Replacements in a nanobody modelled against ClpS

The target, ATP-dependent Clp protease adapter protein ClpS from a Spirochaetaceae bacterium: MDNQFSTNSDVIFETNIQEPKKYQVVLLNDDYTTKEFVVEILTNIFYIDISEAVILMEKVHSKGQAVVGVYPYDIANTKATLAIQLARKNGFPLQCQLQEE

The starting nanobody: QVQLQESGGGLVQAGGSLRLSCAASGRTNRVLSTGWFRQAPGTEREFVAAIDWVWGNTYYADSVKGRFTISIDKAKNTVYLQMNSLKPEDTAVYYCAASRSFRLRESPDYWGQGTQVTVSS

The site covered helical target residues K35, E36, V39, E40, T43, N44, I50, V54, M57 and E58, and loop residues Y47, I48 and D49. The nanobody faced it with CDR1 (around positions 29 to 32), CDR2 (54 and 55) and CDR3 (100 to 103), numbered sequentially along the chain. Structures and binding outcomes were all predicted from models of the complex, and none was measured. Each candidate was built on and compared with the current lead, initially the starting design. Replacements always refer to the binder.

The first candidate was S101N+F102R in CDR3. S101 had hydrogen-bonded to target E40, while F102 lay against target E36, V39 and E40 and bonded to E40 through its backbone. Computed binding went down sharply, and the pair was dropped. No reliable pose emerged, and either replacement could have been responsible.

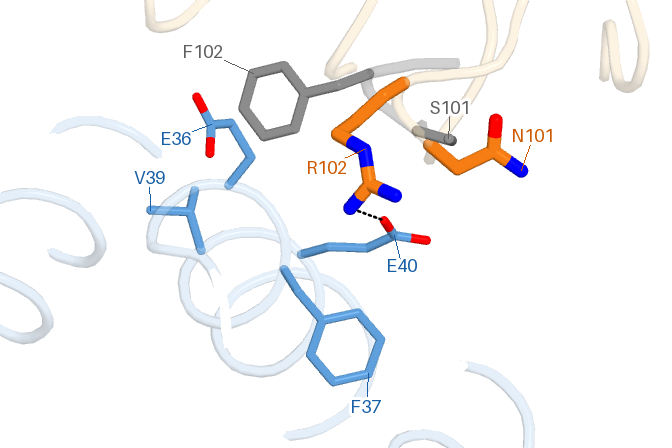
S101N+F102R near target E36, V39 and E40, with old side chains gray, new ones orange and target residues blue. The close-ups each come from a single predicted structure, whose polar contacts are dashed; the discussion ignores those that don't recur across predictions.

R30S+L32Y altered CDR1, where R30 rested on target Y47 and L32 on target E40 and I50. This sent computed binding far down, with no dependable placement of the binder. Serine may have given up too much surface or tyrosine added too much bulk, but the effects could not be separated.

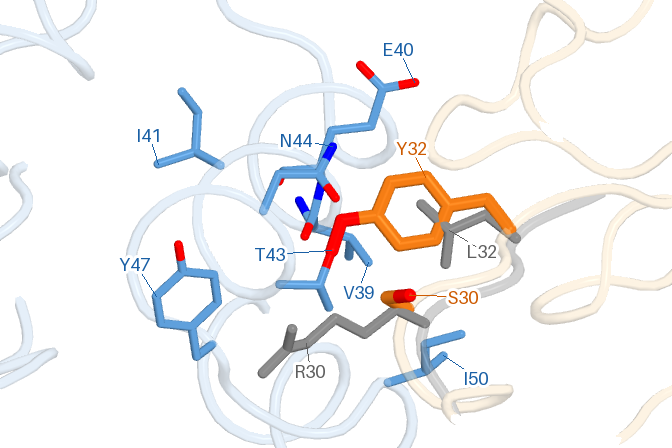
R30S+L32Y near target E40, T43, Y47 and I50.

W55F+S101G changed the CDR2 tryptophan covering target K35, E36 and V39, along with the serine bonded to target E40. Computed binding held level, so the lead stayed. F55 touched target K35, E36 and M57, G101 only grazed E40, and binder R30 gained a salt bridge to target D49. In this combination, a smaller ring and the loss of the serine hydroxyl seemed tolerable.

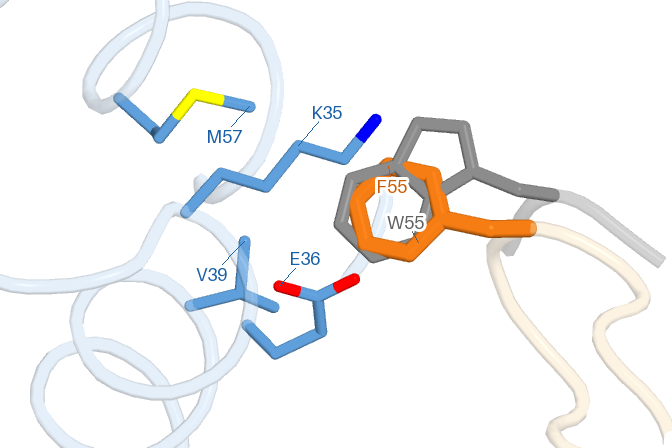
W55F near target K35, E36, V39 and M57.

L32M alone replaced the leucine against target E40 and I50. Computed binding went down. Methionine met target V39, E40 and T43 but left I50, suggesting that a flexible, unbranched chain fitted less well.

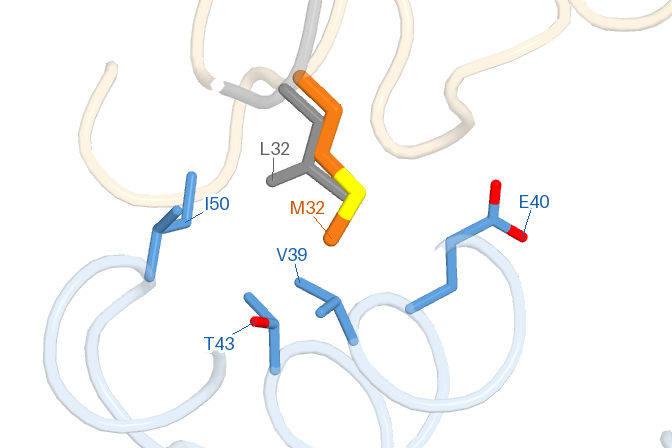
L32M near target V39, E40, T43 and I50.

F102N exchanged the ring lying across target E36, V39 and E40 for a small polar amide. The drop in computed binding was large, and no trustworthy pose was found. The ring had probably supplied important nonpolar contact with the valine and the carbon stems of the glutamates.

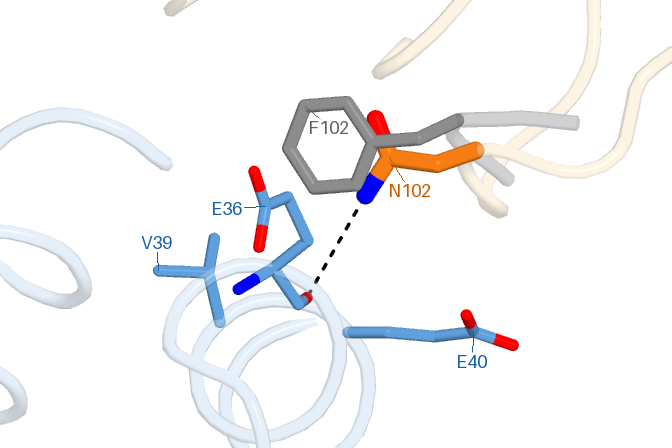
F102N near target E36, V39 and E40.

V54A shortened a binder CDR2 valine that only brushed target I50 and the target's own V54. Computed binding went up, and this became the current lead. Alanine's contacts were equally faint, but binder L32 now reached target T43 and binder W55 reached target V54. Removing bulk may have let these neighbours settle closer.

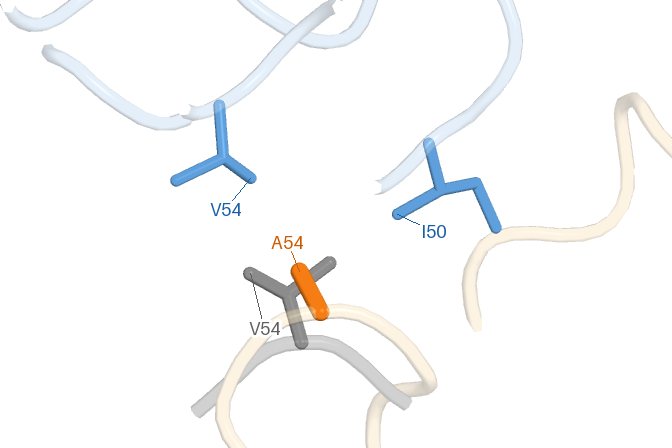
Binder V54A near target I50 and V54.

N29R came next. In this lead, binder N29 merely grazed target I50, although it had hydrogen-bonded to target D49 in the starting model. Computed binding was essentially unchanged, and asparagine was kept. Arginine formed a salt bridge with D49, whose benefit may have been offset by the cost of desolvating the charges.

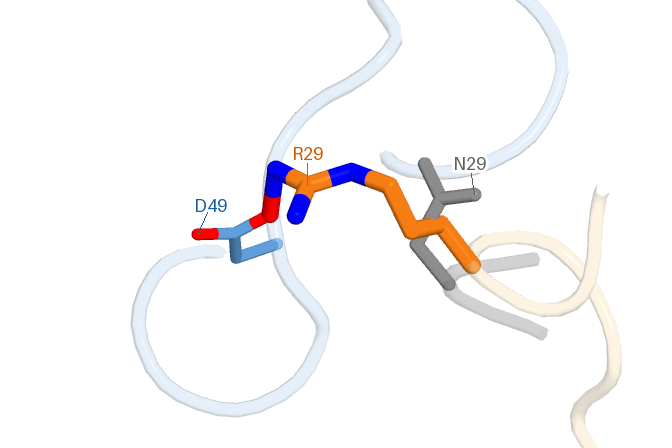
N29R near target D49.

S101A removed the hydroxyl from a serine that by now had little contact with target E40. Computed binding stayed about the same. Alanine was similarly marginal, and binder L32 lost its contact with target T43. The hydroxyl apparently contributed little here.

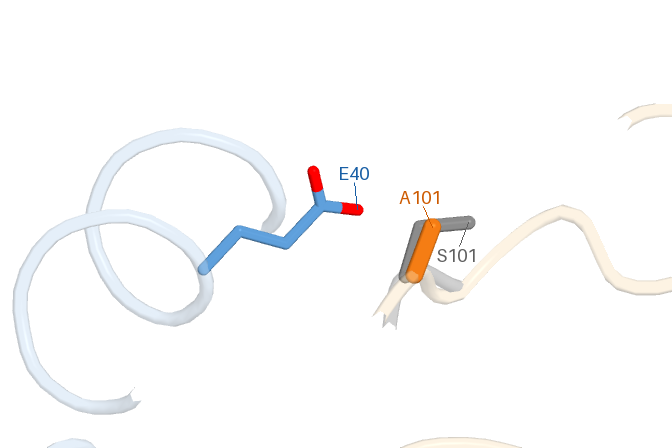
S101A near target E40.

S101G took away that same side chain, with its faint touch on target E40, altogether. There was no real movement in computed binding, and serine remained. Glycine also just skimmed E40, consistent with small residues doing little at this position.

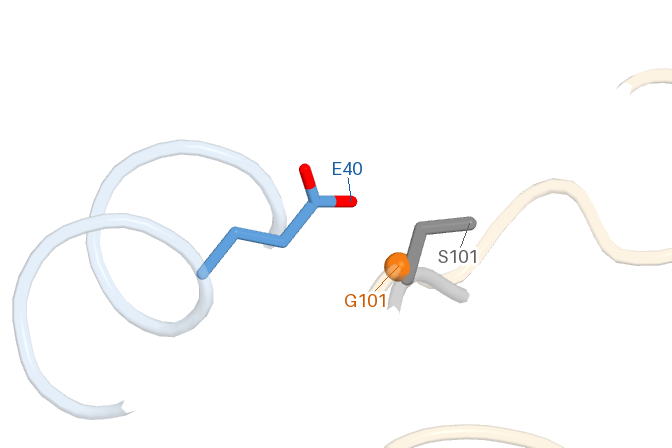
S101G near target E40.

L32M was tried on the V54A lead, where leucine contacted target E40, T43 and I50. Computed binding went down steeply. Methionine kept those partners and binder F102 gained target I50, but the backbone hydrogen bond from binder R100 to target N44 disappeared. Methionine may have disturbed the neighbouring CDR3, though the contacts did not fully explain so large a fall.

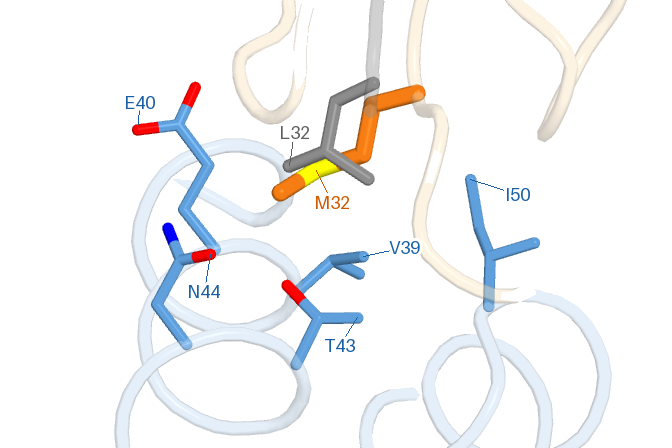
L32M near target V39, E40, T43, N44 and I50.

F102R, now on its own, replaced the ring on target E36, V39 and E40. Computed binding went far down, and the model could not place the binder with confidence. Arginine might seem suited to nearby glutamates, but together with F102N this suggested that the spot needed a hydrophobic face more than a polar partner.

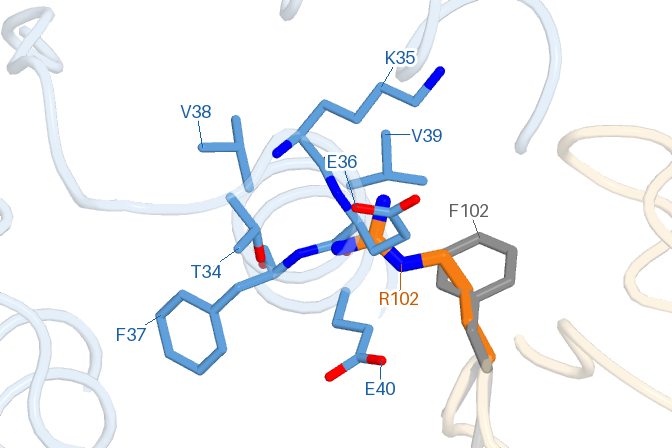
F102R laid onto the earlier design's pose, near target E36, V39 and E40.

L32I+S101R changed the leucine on target E40, T43 and I50 and the serine at the fringe of E40. Up went computed binding, and both replacements entered the current lead. I32 kept leucine's partners, and R101 lay against E40. Elsewhere, binder N29 regained its hydrogen bond to target D49, binder A54 settled on target I50, and binder W55 reached target M57. The whole interface seemed to fit more closely, but neither replacement could be credited alone.

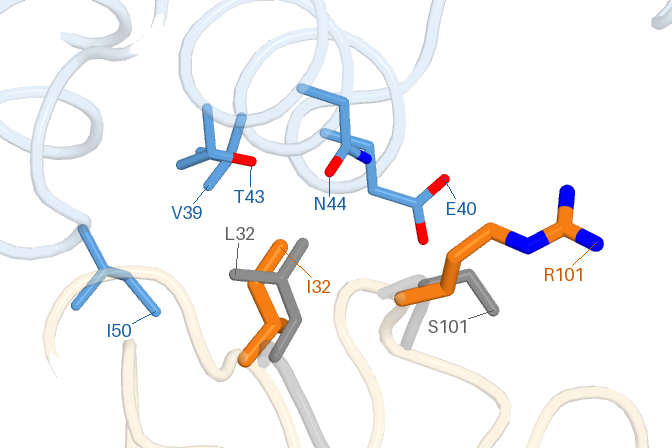
L32I+S101R near target V39, E40, T43, N44 and I50.

R101I swapped the arginine resting on target E40 for a branched hydrocarbon. Computed binding held steady, and arginine stayed. Isoleucine leaned on E40 too, implying that the positive charge was dispensable.

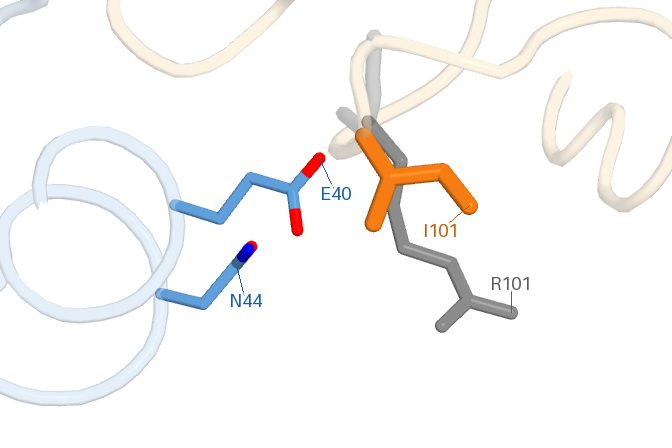
R101I near target E40 and N44.

N29F+R30D replaced CDR1 residues facing the target loop. N29 touched and hydrogen-bonded to target D49 and shared a backbone-to-backbone bond with target I50, while R30 lay on target Y47 and bonded to its backbone. The result was a large drop in computed binding, with no credible pose. Phenylalanine could not supply asparagine's side-chain bond, and aspartate may have been repelled by D49, but their shares of the loss were unresolved.

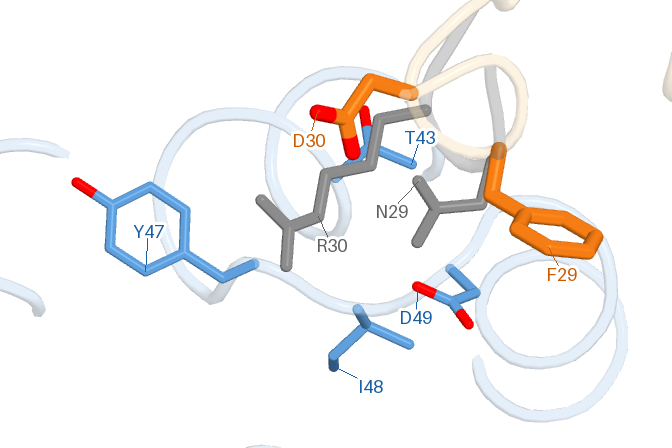
N29F+R30D laid onto the earlier design's pose, near target T43, Y47, I48 and D49.

R101F put an aromatic ring in place of the arginine on target E40. Computed binding went up, making this the current lead. F101 covered target N44 as well as E40, and binder R30 gained contacts with target T43 and I48. A broad, flat ring probably spanned this stretch of helix better than arginine or isoleucine.

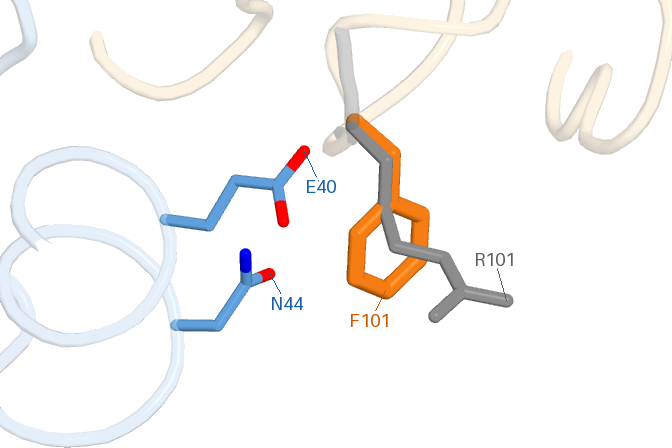
R101F near target E40 and N44.

V31L enlarged a CDR1 residue that scarcely met target I50. It made no appreciable difference to computed binding and was not kept. Leucine was just as peripheral, so the added carbon apparently found nothing to cover.

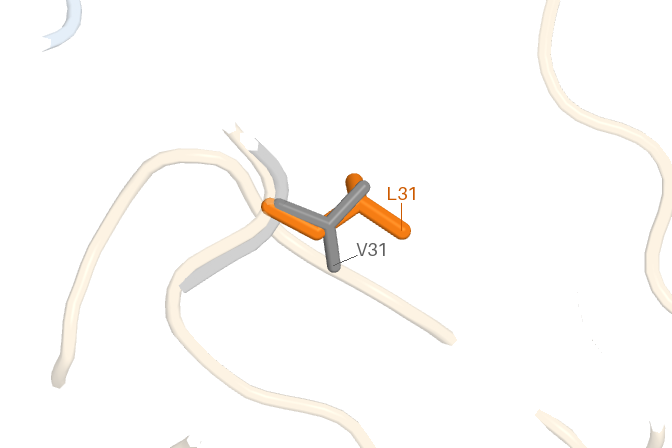
V31L, with no target residue close enough to be drawn.

N29I replaced the asparagine bonded to target D49 and, through its backbone, to target I50. Computed binding went down by a wide margin. The pose shifted, I29 had no stable target contact, and binder R30 lost target T43 and I48. Since arginine had been tolerated in an earlier lead, the position likely needed a polar group able to engage D49.

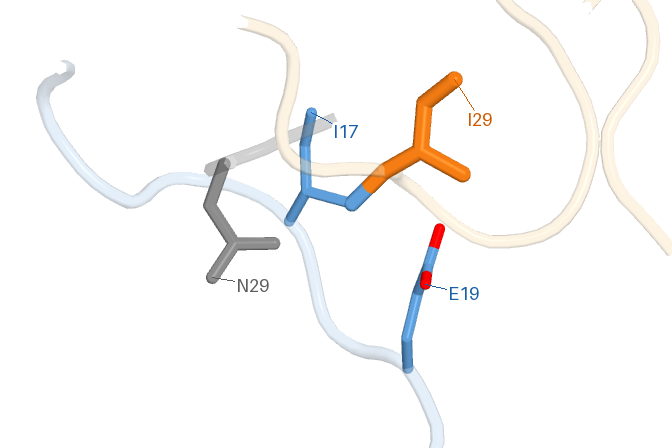
N29I with the old binder laid onto the new pose, near target I17 and E19.

The best design overall was the R101F candidate, differing from the start by L32I+V54A+S101F. Its computed binding was far above that of the start, and its interface was predicted with confidence.

Its sequence: QVQLQESGGGLVQAGGSLRLSCAASGRTNRVISTGWFRQAPGTEREFVAAIDWAWGNTYYADSVKGRFTISIDKAKNTVYLQMNSLKPEDTAVYYCAASRFFRLRESPDYWGQGTQVTVSS

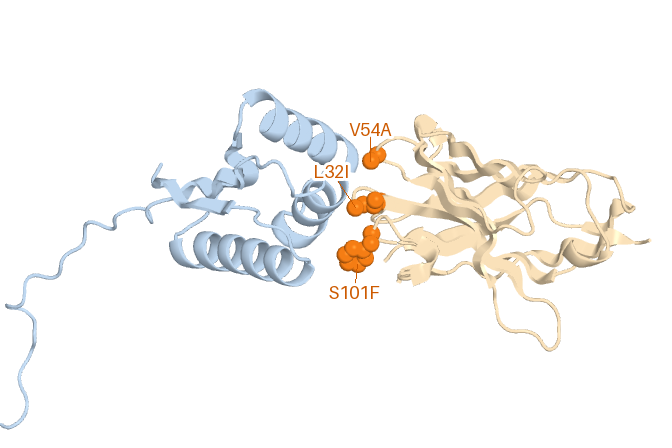
The final complex, with the target pale blue, the binder pale orange and side chains that differ from the start as orange spheres.

Taken together, the predictions favored nonpolar cover for the target helix around E40, despite its acidic residues. That meant phenylalanine at binder 102 over target E36, V39 and E40, another at binder 101 over E40 and N44, and a branched aliphatic residue at binder 32 against target E40, T43 and I50. In CDR2 they favored a small residue at 54, next to an aromatic at 55 spanning target K35, E36, V39, V54 and M57.

Polar anchors completed the modelled interface: binder N29 with target D49 and the I50 backbone, binder R100's backbone with target N44, and binder F102's backbone with target E40. Binder R30, lying along target T43, Y47 and I48, seemed worth keeping, though it was never replaced alone. The predictions argued against asparagine or arginine at binder 102, methionine at 32 and a hydrophobic residue at 29, and showed no advantage in adding a positive charge merely because an acidic target residue lay nearby.